# Designing a minibinder against an ArsR/SmtB family transcription factor

Target, an ArsR/SmtB family transcription factor from Bacillus cereus: MSNWYILGLLGNSTRLSIVCKLITYGSLSVSDLSKQTRITEDLIVQHLRKLAFGNIVISERIGKRLHFKIKDNKSIEIIKVLGLLN

Starting design, a 92-residue minibinder: SSEEDELKKAILELARGIKNGGVPAKIISALVEAYELLSALSSSEEEEEEETEEEILKKFEKKMEKFAKKNGISPKDVKELIKKIEKIRKIL

Co-folded model of the target and the binder:
Amino acid sequence: MSNWYILGLLGNSTRLSIVCKLITYGSLSVSDLSKQTRITEDLIVQHLRKLAFGNIVISERIGKRLHFKIKDNKSIEIIKVLGLLN
Amino acid sequence: SSEEDELKKAILELARGIKNGGVPAKIISALVEAYELLSALSSSEEEEEEETEEEILKKFEKKMEKFAKKNGISPKDVKELIKKIEKIRKIL
């Protein structure tokens, strides 16, 4: 089974931005991600669903808010190799 | 095949994502070329494939050098990109 699907999921500007922010800050809500990326919450949710389906992120409940964090260490390693972390 | 098409699309989408996130377009284009070479490797059946990994990497390096000349990418940047692609292959 090919793990190249990870590159497909990371090969979108919105998803890449989300992943980079989650690596930097750890765990963020949809509202936080929208503020950090300057992308609408609706689009953030759409891409989080794709990232979650691909096992790159996972949701967690913190109080009443849904937060997301990186699940897949391969994505972190790829982002580091590409020099994309600020 | 459908899997090859999805992998090619995946590499192109990664390249676009890197470009939009501030990574130089030259590096993104080189990743696309790497994908095309890797896709050629994936479409070969193992029992019919007579090339060693060293021969495949040599072909990849030659394609990257041609791509670099065509796009004005320095040899140093080509070597760095090849190293990054090899690291990504090992991660995946």
């Amino acid at each position: 089974m090919s793990n190249w699907y990870i590159l497909g999921l990371l090969g979108n500007s919105t998803r890449l931005s989300i992943v980079c922010k989650l690596i930097t800050y750890g765990s963020l809500s949809v509202s936080d991600l929208s503020k950090q990326t300057r992308i609408t919450e609706d689009l953030i949710v759409q891409h989080l669903r794709k990232l979650a389906f691909g096992n790159i992120v996972i949701s967690e409940r913190i109080g009443k808010r849904l937060h997301f964090k990186i699940k897949d260490n391969k994505s972190i390693e790829i982002i580091k190799v590409l020099g994309l972390l600020n | 095949s459908s899997e090859e098409d999805e992998l090619k699309k995946a590499i192109l989408e990664l390249a676009r994502g890197i470009k939009n996130g501030g990574v130089p377009a030259k590096i993104i284009s080189a990743l696309v070329e790497a994908y095309e070479l890797l896709s050629a490797l994936s479409s070969s059946e193992e029992e019919e494939e007579e090339e060693t990994e060293e021969e495949i990497l040599k072909k990849f390096e030659k394609k990257m050098e041609k791509f670099a000349k065509k796009n004005g990418i320095s040899p140093k940047d080509v070597k760095e990109l090849i190293k990054k692609i090899e690291k990504i292959r090992k991660i995946l």

The target site combines a stretch near the N-terminus, from Asn3 to Leu16, with one near the C-terminus, from Lys74 to Leu84. Both are largely helical. All structures and binding outcomes here come from computation, not measurement. Each step changes binder residues in the best design so far and is compared with that design.

## Step 1

Ile18Gln/Ser29Asn is predicted to improve binding and is kept. The starting design has no reliably modelled placement on the target. Now Gln18, in helix 1, hydrogen-bonds to the backbone of target Gly83 and rests against target Leu84. Asn29, in helix 2, bonds to the backbone of target Gly11. These amides may help fix the binder's position.

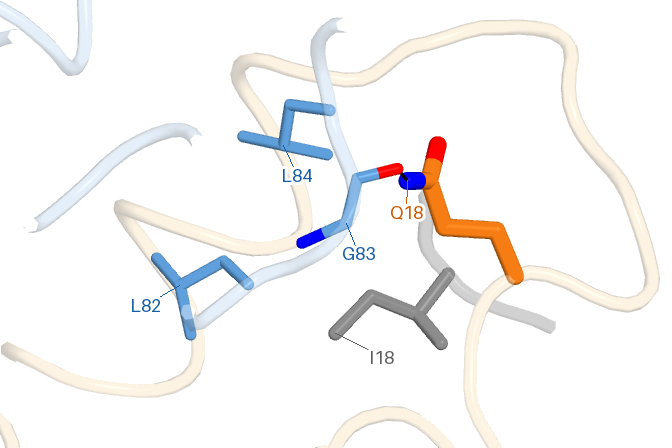
Ile18Gln near target Leu82, Gly83 and Leu84, with the old binder overlaid on the new pose, the old side chain gray, the new one orange and target residues blue. Here and below, any dashes link polar atoms that lie close in one sampled model; the text follows the consensus of the predictions, so the two can differ.

## Step 2

Ile28Met/Tyr35Met is predicted to be advantageous and is carried forward. Like Ile28, Met28 touches target Leu10 and Gly11, but it trades target Leu7, Leu16 and Leu84 for Leu82. Met35 takes over the tyrosine's contact with target Trp4. Flexible methionines may fit this nonpolar surface more easily.

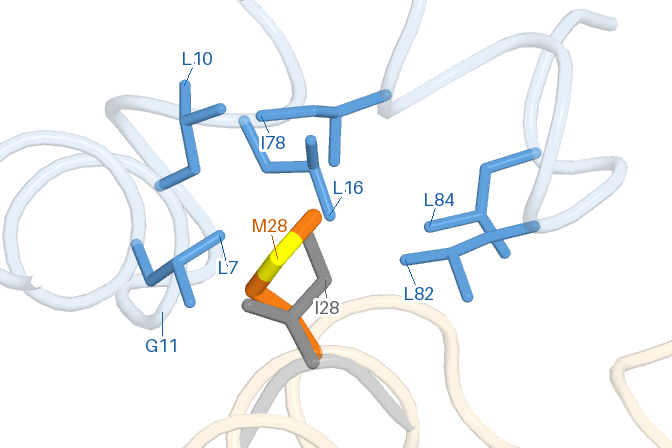
Ile28Met among target Leu7, Leu10, Gly11, Leu16 and Leu82.

## Step 3

Val23Asp/Ser39Glu gives a better predicted binder, which is retained. Loop position 23 has no lasting hold on the target with either residue. Glu39 grazes target Trp4, which the shorter serine did not engage, and binder Val32 also gains contact with that ring. These small shifts do not clearly explain the gain.

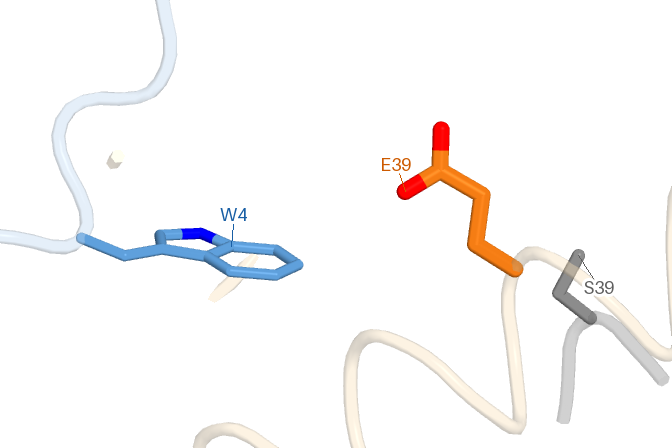
Ser39Glu beside target Trp4, with the old binder overlaid on the new pose.

## Step 4

Met35Arg/Lys84Ile is predicted to be very damaging and is discarded. Arg35 still lies against target Trp4, but the binder shifts and its Val32 loses the ring. In helix 4, Lys84 leaned on target Val81, whereas Ile84 only brushes target Leu82. A charge at 35 may suit this hydrophobic patch poorly, though either change could be responsible.

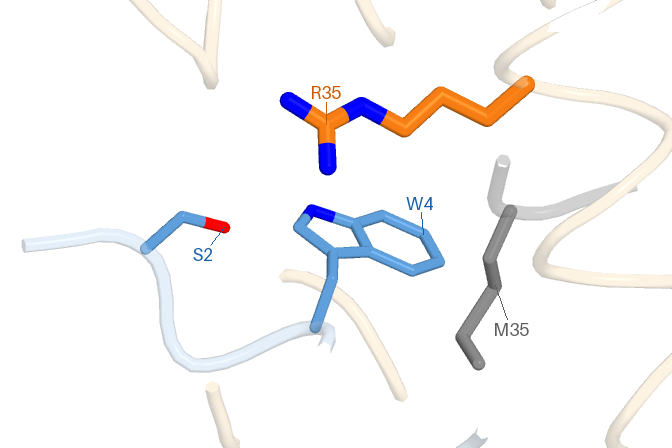
Met35Arg near target Ser2 and Trp4, with the old binder overlaid on the new pose.

## Step 5

Ile27Gln/Val32Leu/Glu53Phe is predicted to improve binding greatly and becomes the best design so far. Leu32 meets target Trp4 and Leu7, as valine did, and its extra reach may fill the space more snugly. Gln27 adds a faint touch on target Leu84, while position 53, in helix 3, makes no persistent contact before or after. No single change can be credited.

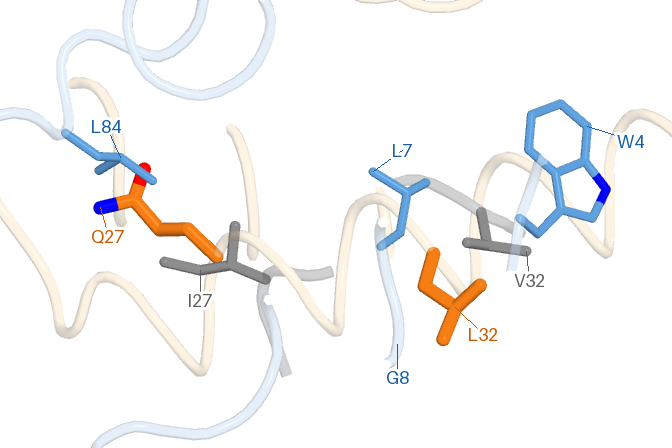
Val32Leu and Ile27Gln with target Trp4, Leu7, Gly8 and Leu84.

## Step 6

Ser43Glu/Val78Thr/Glu86Ile yields a much poorer predicted binder and is dropped. None of these positions engages the target in either design. Elsewhere, binder Gln18 loses a hydrogen bond to the backbone of target Leu82, Met28 leaves target Leu7, and Glu39 leaves target Trp4. The effect appears indirect.

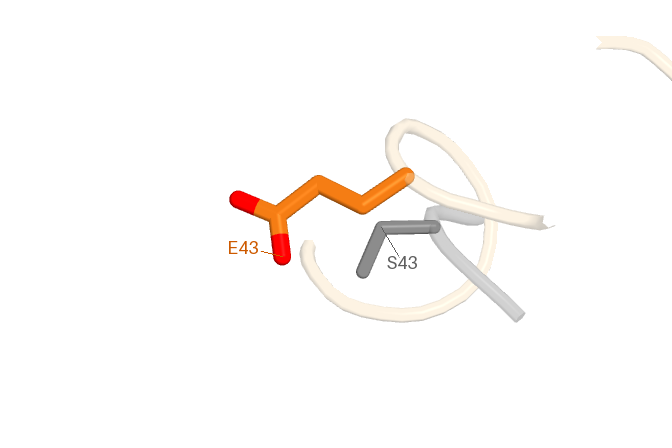
Ser43Glu, with no target residue near enough to draw.

## Step 7

Asp23Ser/Asn29Lys/Lys87Ile is predicted to be tolerated, without a gain, and is not adopted. Lys29 stays against target Gly11 but lacks the asparagine's backbone hydrogen bond, suggesting that this bond is dispensable here. Ser23 gives up a light touch on target Ser13, and Ile87 meets target Val81 more loosely than lysine did.

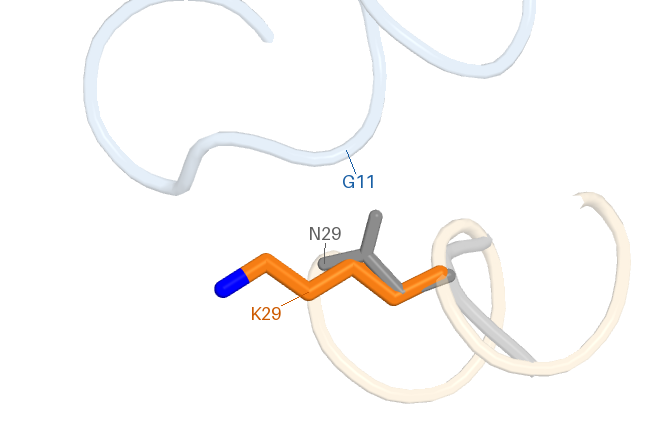
Asn29Lys beside target Gly11.

## Step 8

Asp5Glu/Glu13Lys leaves predicted binding about the same and is not kept. Both helix 1 positions stay clear of the target, which probably explains why even a charge reversal matters little.

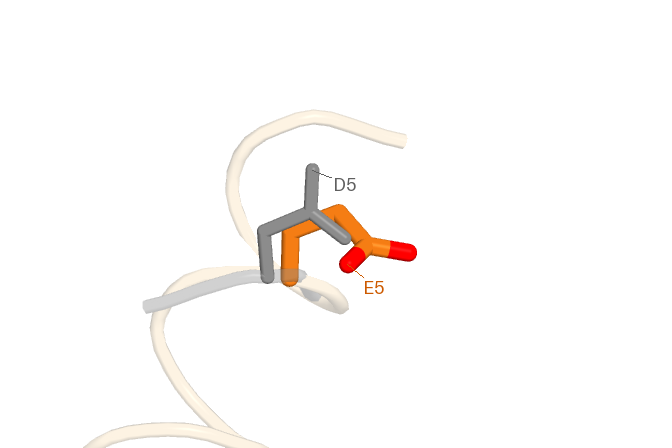
Asp5Glu, with no target residue in drawing range.

## Step 9

Ala10Thr/Phe67Ala is likewise predicted to be tolerated, and the best design so far stands. Neither position, in helices 1 and 3, engages the target before or after, so removing the aromatic ring costs no direct contact.

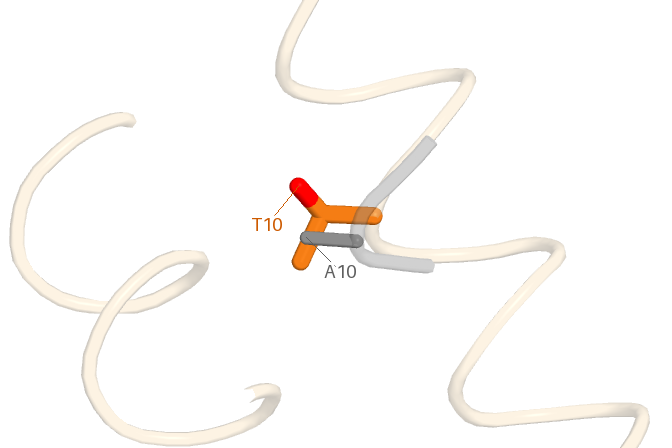
Ala10Thr, with no target residue close enough to show.

## Step 10

Leu31Ser/Met35Gln/Arg89Leu is predicted to impair binding severely and is rejected. Previously, Leu31 and Met35 covered target Leu7, while Met35 and Arg89 lay against target Trp4. Now the binder cannot be placed reliably at all. Making helix 2 more polar plausibly weakens the hydrophobic interface, though losing the arginine may contribute.

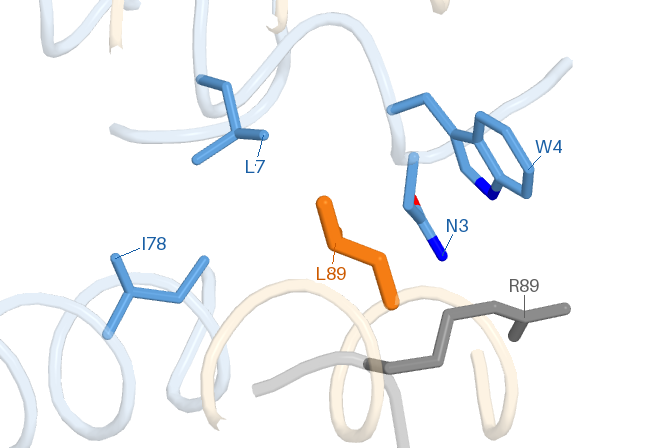
Arg89Leu with target Asn3, Trp4, Leu7 and Ile78.

## Step 11

Lys8Ile/Phe60Tyr is predicted to be advantageous and is carried forward. Neither position contacts the target before or after, but binder Phe53 now settles against target Trp4. A subtle adjustment within the binder may bring these aromatic rings together.

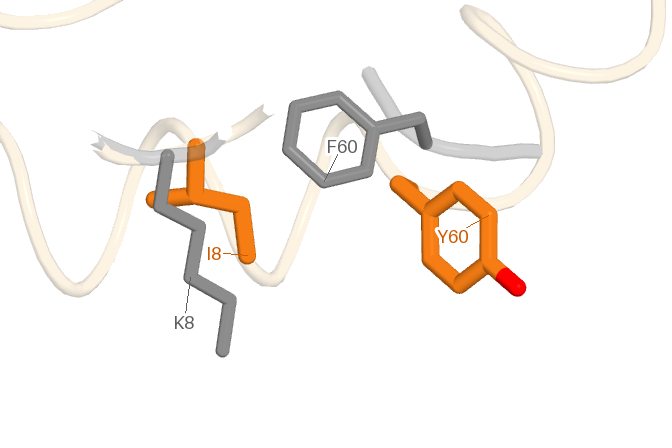
Lys8Ile and Phe60Tyr, with no target residue near enough to draw.

## Step 12

Asp23Ser/Leu32Val/Glu39Ser makes a far poorer predicted binder and is set aside. Val32 touches target Leu7 and Gly8 but loses the leucine's contact with target Trp4. Glu39 hydrogen-bonded to that tryptophan, whereas Ser39 only skims it. Binder Met28 also loses target Leu7, Ile78 and Leu82. Since Asp23Ser makes no target contact and was part of a tolerated set in step 7, the shortening at 32 and 39 is the likelier cause.

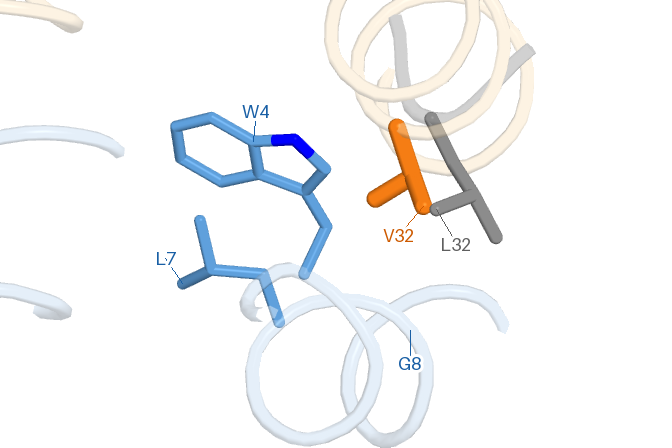
Leu32Val near target Trp4, Leu7 and Gly8.

## Step 13

Met28Ser/Phe53Tyr is predicted to be highly damaging and is discarded. Met28 bridged both stretches of the site, touching target Leu7, Leu10, Gly11, Ile78 and Leu82. Ser28 keeps target Leu10 and hydrogen-bonds to the backbone of target Leu7, but that probably cannot replace the buried nonpolar surface. Tyr53 also has less contact with target Trp4 than phenylalanine had.

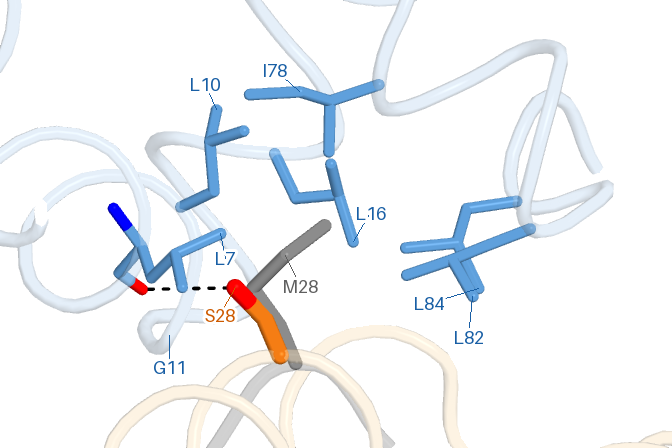
Met28Ser among target Leu7, Leu10, Gly11, Ile78 and Leu82.

## Step 14

Glu36Lys/Lys84Ile is predicted to impair binding and is dropped. Position 36 grazes target Trp4 and position 84 rests on target Val81 in both designs. However, binder Ile88 loses target Ile78, and Arg89 loses target Trp4, so helix 4 may sit less well. Lys84Ile has now appeared in two unfavorable sets, though never alone.

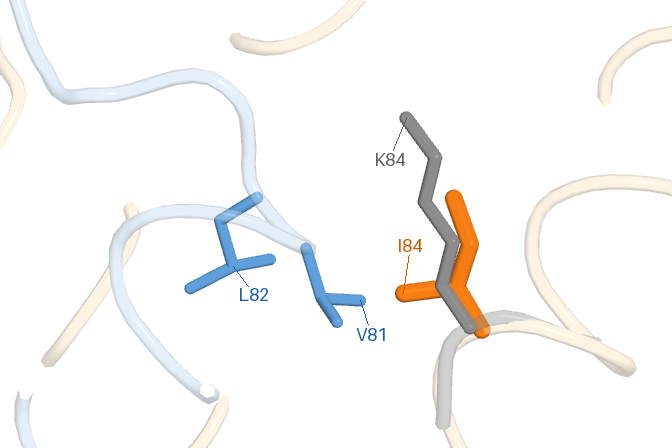
Lys84Ile beside target Val81 and Leu82.

## Step 15

Gln18Lys/Leu32Gln/Leu92Met gives a much poorer predicted binder and is not kept. Lys18 loses the glutamine's bond to the backbone of target Leu82 and merely brushes target Gly83 and Leu84. Gln32 stays on target Leu7 but exchanges packing against target Trp4 for a hydrogen bond to its backbone. Met92 keeps target Trp4, Ile6 and Ile78 but loses Leu7. As in step 13, a new hydrogen bond seems not to offset lost packing.

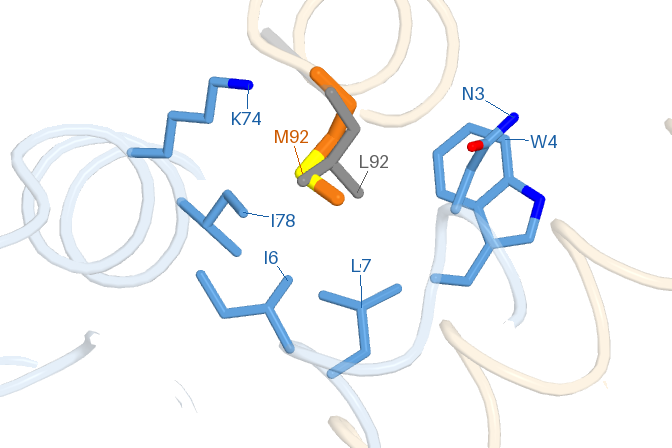
Leu92Met with target Trp4, Ile6, Leu7 and Ile78.

## Step 16

Asn29Gln/Met35Gln is predicted to impair binding sharply and is rejected. Gln29 preserves the hydrogen bond to the backbone of target Gly11. Gln35 still touches target Trp4 but loses Leu7, while binder Met28 loses target Leu7 and Gly11, and Leu32 loses target Trp4. Because position 29 accepted lysine in step 7, the polar residue at 35 is the stronger suspect.

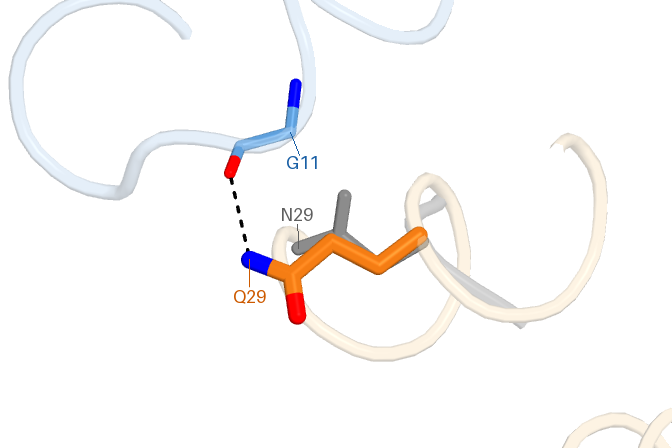
Asn29Gln beside target Gly11.

## What the target wants from a binder

The best design overall comes from step 11 and carries the changes from steps 1, 2, 3, 5 and 11. It is a far better predicted binder than the start, with a confidently modelled interface.

Final design: SSEEDELIKAILELARGQKNGGDPAKQMNALLEAMELLEALSSSEEEEEEETFEEILKKYEKKMEKFAKKNGISPKDVKELIKKIEKIRKIL

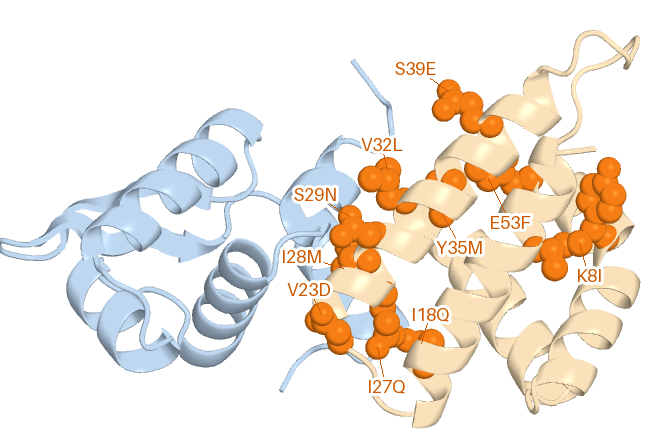
The whole final complex, with the target pale blue, the binder pale orange and side chains that differ from the start as orange spheres.

The predictions favor a hydrophobic face on binder helix 2. Met28 spans both stretches of the site, while Leu31, Leu32 and Met35 cover target Leu7, the latter two also meeting target Trp4. Binder Phe53, Arg89 and Leu92 further enclose that tryptophan. From the binder's C-terminal end, Ile88, Ile91 and Leu92 add nonpolar cover for target Ile78, and Lys84 and Lys87 lean on target Val81.

Polar side chains suit the rim: Gln18 bonds to the backbone of target Leu82, Glu39 to target Trp4, and the apparently more replaceable Asn29 to the backbone of target Gly11.

The predictions argue against polar or charged residues at binder positions 28, 31, 32 and 35, against shortening 32 and 39, and tentatively against isoleucine at 84. Positions away from the interface can matter too. Since every step combines changes, these preferences remain inferences.